The surface this binder covers is mostly helical, with a tryptophan and several valines set among acidic side chains and a stretch of loop alongside. It belongs to a carrier domain-containing protein from Spirosoma, and our sequence may be just one domain of it.

Here is the target: MTNYERAFQKLQQFLSRTFTLPYSTIAAYQQLQGTLGLSEWEFTEAVVVLETHFGVVLPDEALTPRLTVGELCTLVSQQAGIPNR

And here is the starting minibinder, 65 residues long: SSDDDVSPEEIIALEARFEALLDEFEATDDPARKREIMREVRRVIRRYGRAAERVWREAARRRRQ

Here is the predicted structure of the unmutated complex.
Amino acid sequence: MTNYERAFQKLQQFLSRTFTLPYSTIAAYQQLQGTLGLSEWEFTEAVVVLETHFGVVLPDEALTPRLTVGELCTLVSQQAGIPNR
Amino acid sequence: SSDDDVSPEEIIALEARFEALLDEFEATDDPARKREIMREVRRVIRRYGRAAERVWREAARRRRQ
């Protein structure tokens, strides 16, 4: 599994467990704060979960209000390095 | 193991710090300051681990109404 796929799976588990979001509603194109409806605090919780799990720190300027699931996972993957060759 | 070493005094301080950051976040209209506050929250949680994450989540929950 790539780091992107690991990040996506981790984020799905967190969202499903914490906010009771069905897996079918969690797609890469959806905005965390927009379409999925996370508040700024809930968005911060999601970011912290991923940062803690992968041992990374995401750049503040990349964490925008319109950030999608896929974009967040891409940011995490980039900070964690290349998962496979 | 490292999150098990957070003292009751540190928990109280973390709660006070998160409440102050949340108060300032709600009081400011400056988007740059809002981003700084969120960065500081993440920095504190990363430093103190699961204990800080739990304290933050409780403080944030109280603000959701």

Every structure and binding outcome we discuss is a computational prediction, and nothing comes from an assay.

At the start, binder helices 1, 2 and 3 gather around target Trp41, while the binder's Arg42 and Arg64 pair with target carboxylates. A script chooses substitutions and applies them to the best design so far, which we call the parent.

With R33V/A59L, predicted affinity is essentially unchanged. Neither position, on helices 2 and 3 respectively, makes steady contact with the target before or after. We keep the starting parent.

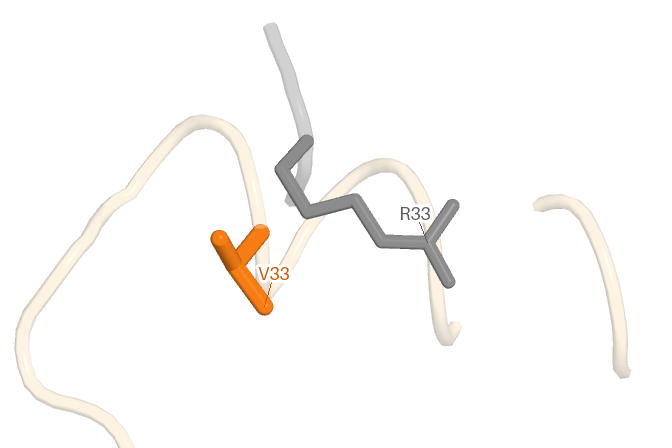
R33V is shown with the old side chain gray and the new one orange; target residues, blue in these close-ups, are too distant to appear here. Throughout, dashed lines are the polar contacts of just the one model drawn; the text counts only contacts that most of the models share.

L22A/A60S is predicted to bind much more tightly. On helix 1, alanine touches target Trp41 as leucine did. On helix 3, Ser60 turns a simple contact with that tryptophan into a hydrogen bond and also rests against target Glu45. The added hydroxyl plausibly explains the gain, though we cannot separate the two substitutions. Both go forward.

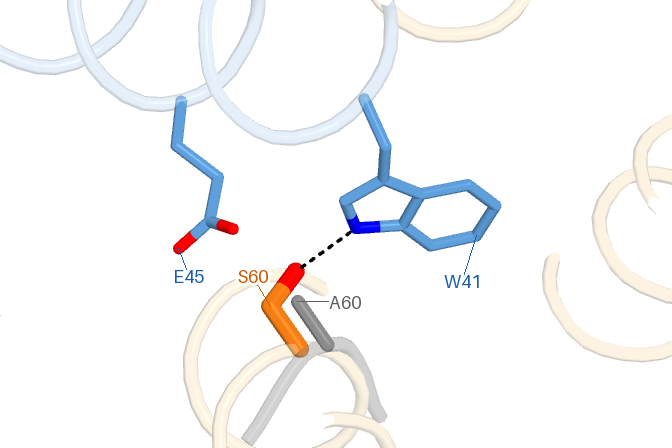
A60S sits beside target Trp41 and Glu45, with the old binder laid onto the new pose.

The modelled interface deteriorates sharply with E53Q/R64E. In the parent's helix 3, Glu53 hydrogen-bonds to target Thr52, and Arg64 touches target Phe19 and forms a salt bridge with Glu45. The variant cannot be placed reliably, so repulsion from the reversed charge is only an inference. The parent stays.

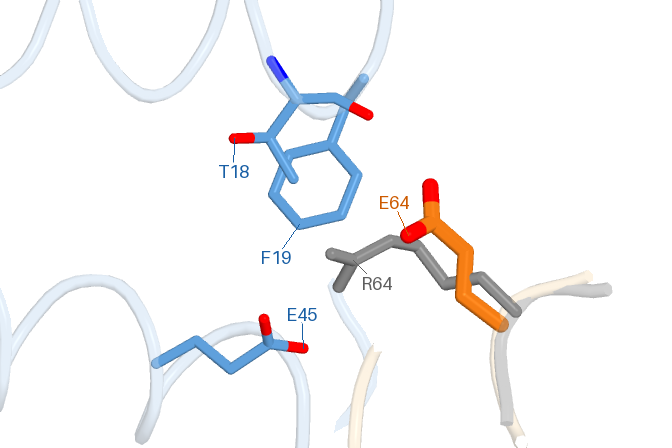
R64E is overlaid on the parent's pose, near target Thr18, Phe19 and Glu45.

For F25L/W56F, predicted affinity increases. Leu25 on helix 1 preserves contact with target Glu40 and Trp41. On helix 3, Phe56 keeps target Trp41 and Glu45 and adds Thr44 and Val48, suggesting that the smaller ring fits this helix better. Elsewhere, binder Lys34 and Arg39 gain salt bridges to target Glu40 and Asp60, although a few other contacts go. This becomes the parent.

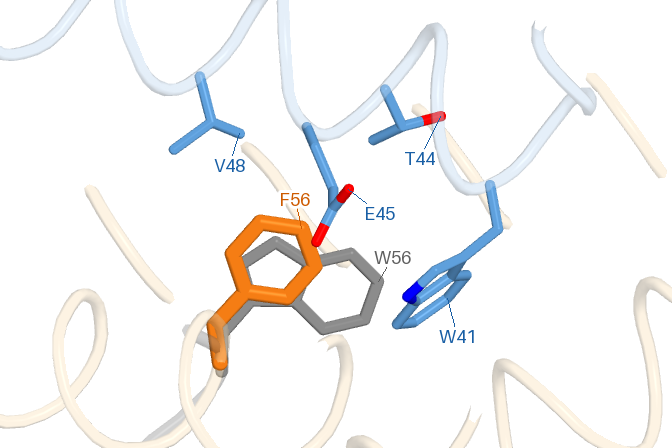
W56F appears among target Trp41, Thr44, Glu45 and Val48.

V41S/R42Q is expected to hurt badly. From helix 2, Arg42 bridges target Glu51 and Asp60 and hydrogen-bonds to the backbone of Leu58. Neutral glutamine does none of this and merely grazes target Glu45, while Ser41 loses valine's contact with target Thr44. The binder shifts, probably for want of an anchor, and we discard the design.

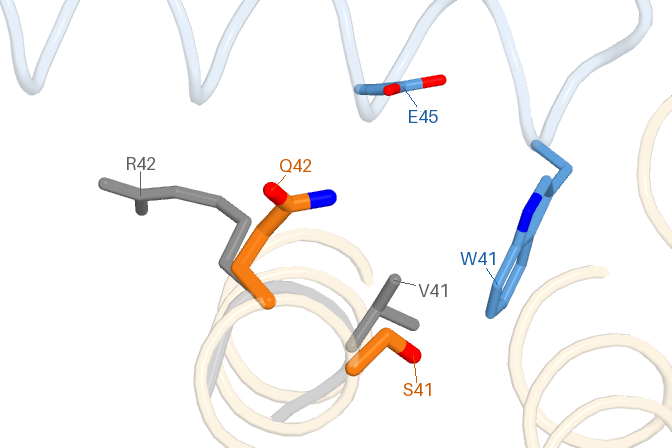
R42Q and V41S are drawn with target Trp41 and Glu45, the old binder superimposed on the new pose.

A22Y/I45V leaves predicted binding about where it was. Tyr22 still touches target Trp41, and the shorter Val45 on helix 2 still reaches target Val48. Both positions seem tolerant of size, and the parent stands.

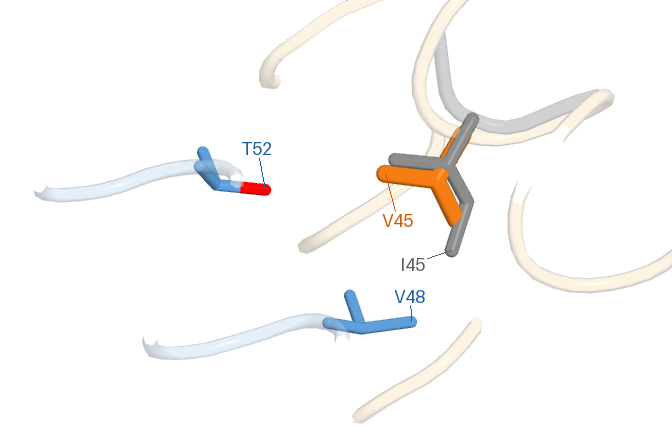
I45V is shown next to target Val48 and Thr52.

R39M/R64I is predicted to bind more weakly. Met39 on helix 2 stays against target Asp60 but cannot pair with its charge. Ile64 gives up target Thr18, Phe19 and the Glu45 salt bridge for a contact with target Glu42. Binder Arg61 picks up Glu45, apparently without making up the loss. Neither substitution is kept.

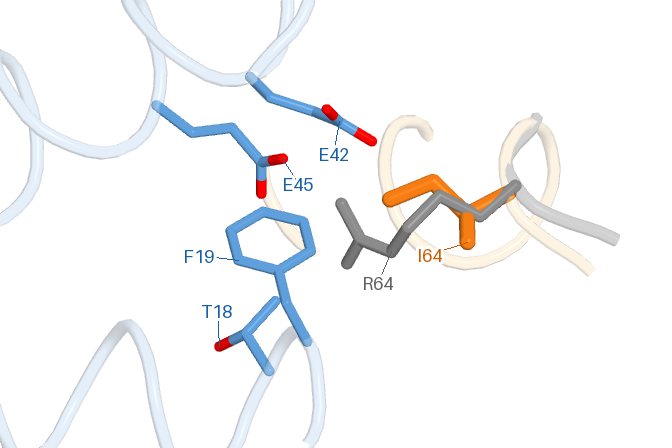
R64I appears with target Thr18, Phe19, Glu42 and Glu45.

Predicted affinity decreases steeply with R46K/R64S. Arg46 on helix 2 lies against target Val57, which lysine only brushes. Serine at 64 is uncharged and presumably too short to reach target Phe19 or Glu45. Either loss could contribute, and we return to the parent.

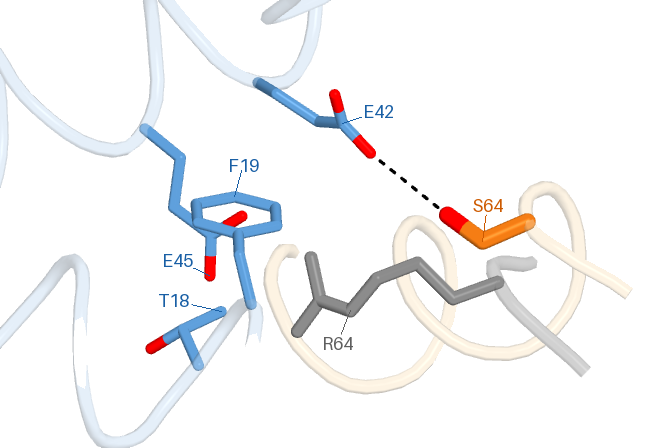
R64S is viewed against target Thr18, Phe19, Glu42 and Glu45.

With L25K/S60P, the modelled interface deteriorates severely. No trustworthy pose emerges, so we reason from the parent, which we keep. Lysine puts a charge where leucine meets target Trp41 and Glu40. Proline removes serine's hydrogen bonds to target Trp41 and Glu45, and may distort helix 3.

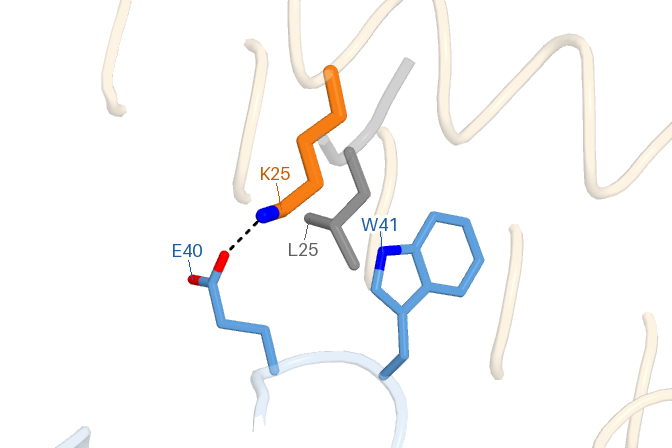
L25K is drawn beside target Glu40 and Trp41.

E53D/R64E is predicted to bind far more weakly. The shorter Asp53 loses the hydrogen bond to target Thr52. Glu64 forfeits the salt bridge to target Glu45 and sits near target Glu42, where the like charges probably repel. This pair is dropped.

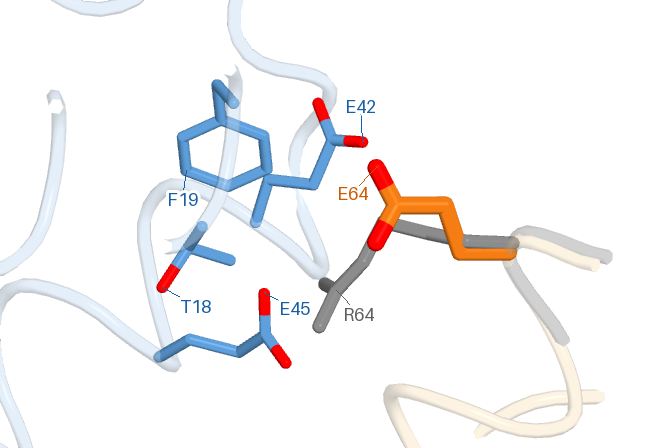
R64E is shown with target Thr18, Phe19, Glu42 and Glu45.

R42K/R64M brings a large decrease in predicted affinity. Lys42 retains both salt bridges and the backbone hydrogen bond, though it leaves target Val47. Met64 still touches target Phe19 but has no charge to offer Glu45. That suggests nonpolar contact is not enough at 64, although lysine may also be a poorer fit at 42. The parent remains.

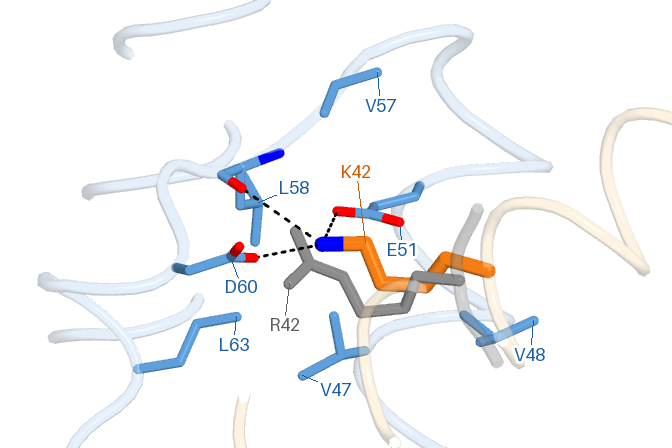
R42K is surrounded by target Val47, Val48, Glu51, Val57, Leu58, Asp60 and Leu63.

With M38L/R57L, the modelled interface improves. Leu38 on helix 2 keeps target Glu40 and Thr44 and adds Trp41. On helix 3, Leu57 trades arginine's contact with target Phe14 for Glu45 and Val49. Both leucines plausibly extend the nonpolar packing along the target helix, and binder Arg42 now also reaches target Thr44 and Leu63. We adopt this as the parent.

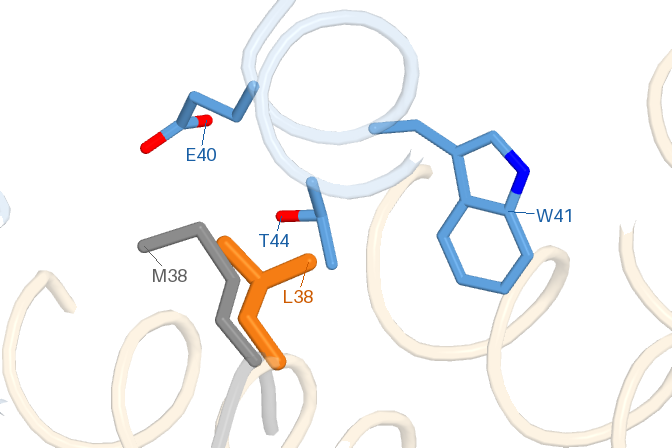
M38L is seen with target Glu40, Trp41 and Thr44.

L25F/E53F makes little difference to predicted affinity. Phe25 meets target Trp41 as leucine did, and Phe53 spreads from target Thr52 onto Val48 and Val49. Losses elsewhere, including binder Lys34's salt bridge, may offset that broader contact. We stay with the parent.

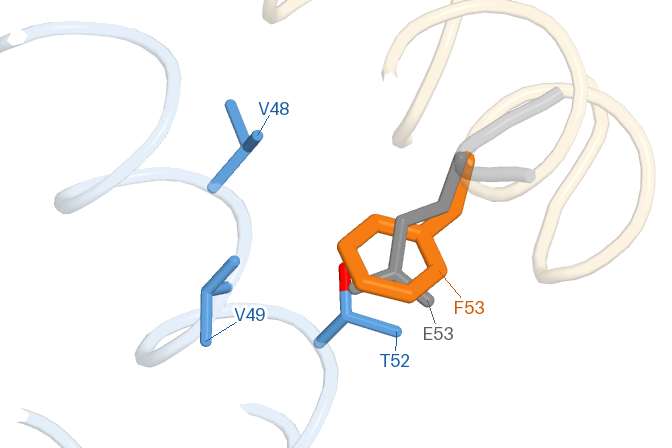
E53F faces target Val48, Val49 and Thr52.

K34N/R39I is expected neither to help nor to hurt. Helix 2 loses its salt bridges to target Glu40 and, from position 39, Asp60, although Ile39 still touches that aspartate. These particular charge pairs therefore look dispensable. The parent is unchanged.

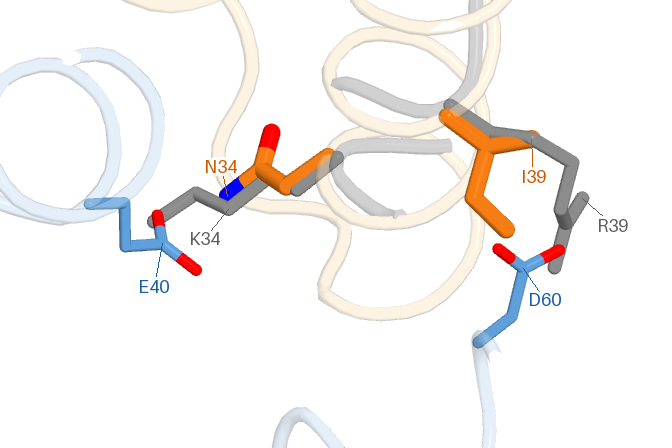
R39I and K34N appear with target Glu40 and Asp60.

Predicted binding holds level with S2P/L38A. Position 2 lies in a loop with no steady target contact. Ala38 keeps target Thr44 but lets go of Glu40 and Trp41, and the contacts do not explain why this costs so little. Neither substitution goes forward.

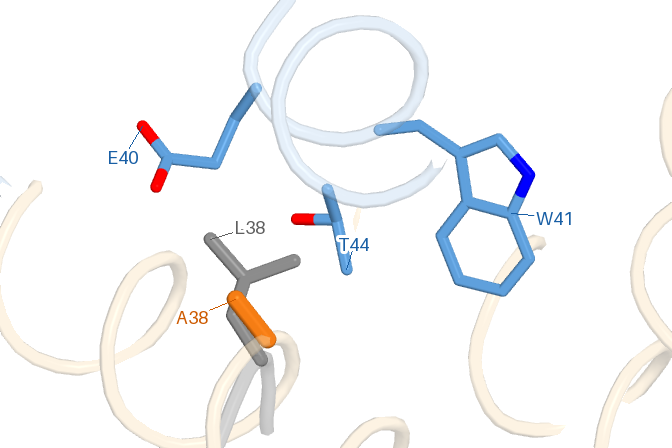
L38A is drawn near target Glu40, Trp41 and Thr44.

R42E/R64K is expected to hurt greatly. Glutamate at binder position 42 loses both salt bridges and the backbone hydrogen bond, and brings a like charge close to target Glu51. Lys64 keeps target Phe19 and hydrogen-bonds to the backbone of Thr18, but does not bridge to Glu45. Both changes probably contribute, and we keep the parent.

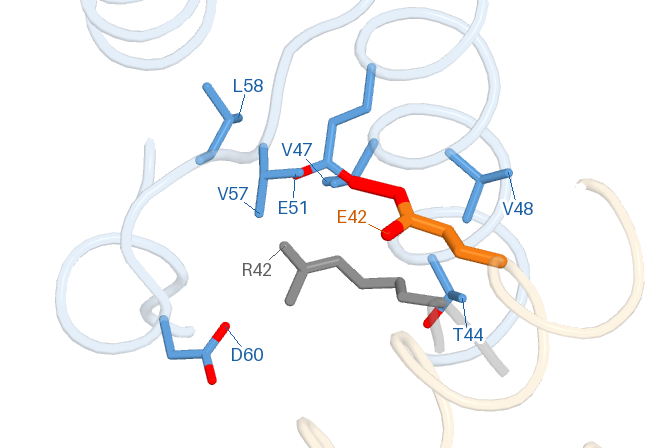
R42E is shown amid target Thr44, Val47, Val48, Glu51, Val57, Leu58 and Asp60.

R50L/E53T is predicted to bind about as tightly as the parent. On helix 3, Leu50 only skims target Thr52, where arginine rested, while Thr53 hydrogen-bonds to it and touches target Val48. The effects may cancel, and the pair is not adopted.

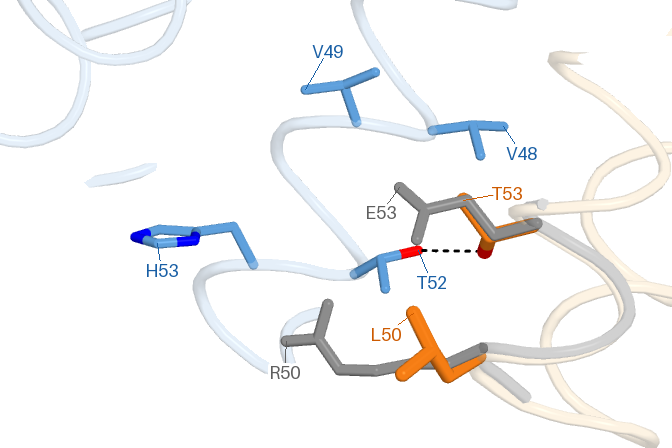
E53T and R50L appear alongside target Val48, Val49, Thr52 and His53.

The best design overall carries L22A/F25L/M38L/W56F/R57L/A60S. It has a confidently modelled interface and is predicted to bind far more tightly than the start.

Its sequence is: SSDDDVSPEEIIALEARFEALADELEATDDPARKREILREVRRVIRRYGRAAERVFLEASRRRRQ

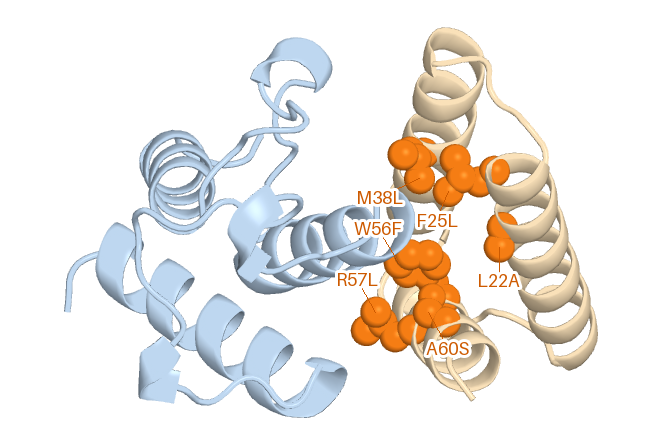
The final complex shows the target in pale blue and the binder in pale orange, with side chains that differ from the start as orange spheres.

So what does this target want from a binder? The predictions favor arginine at 42, tying together target Glu51, Asp60 and the Leu58 backbone, and arginine at 64, spanning target Phe19 and Glu45. Every design that replaces either has lower predicted affinity, even with lysine, though each also carries a second substitution.

Around target Trp41, they favor nonpolar side chains at binder positions 22, 25, 38 and 41, with latitude in size at the first three, and a hydrogen-bonding serine at 60. Binder Phe56 and Leu57, each adopted as half of a pair, extend the packing to target Val48 and Val49. The charges at binder positions 34, 39, 50 and 53 appear negotiable.

What the predictions disfavor is shortening or neutralizing the two key arginines, putting acids in their place against this acidic surface, or combining lysine at 25 with proline at 60 beside the target's tryptophan.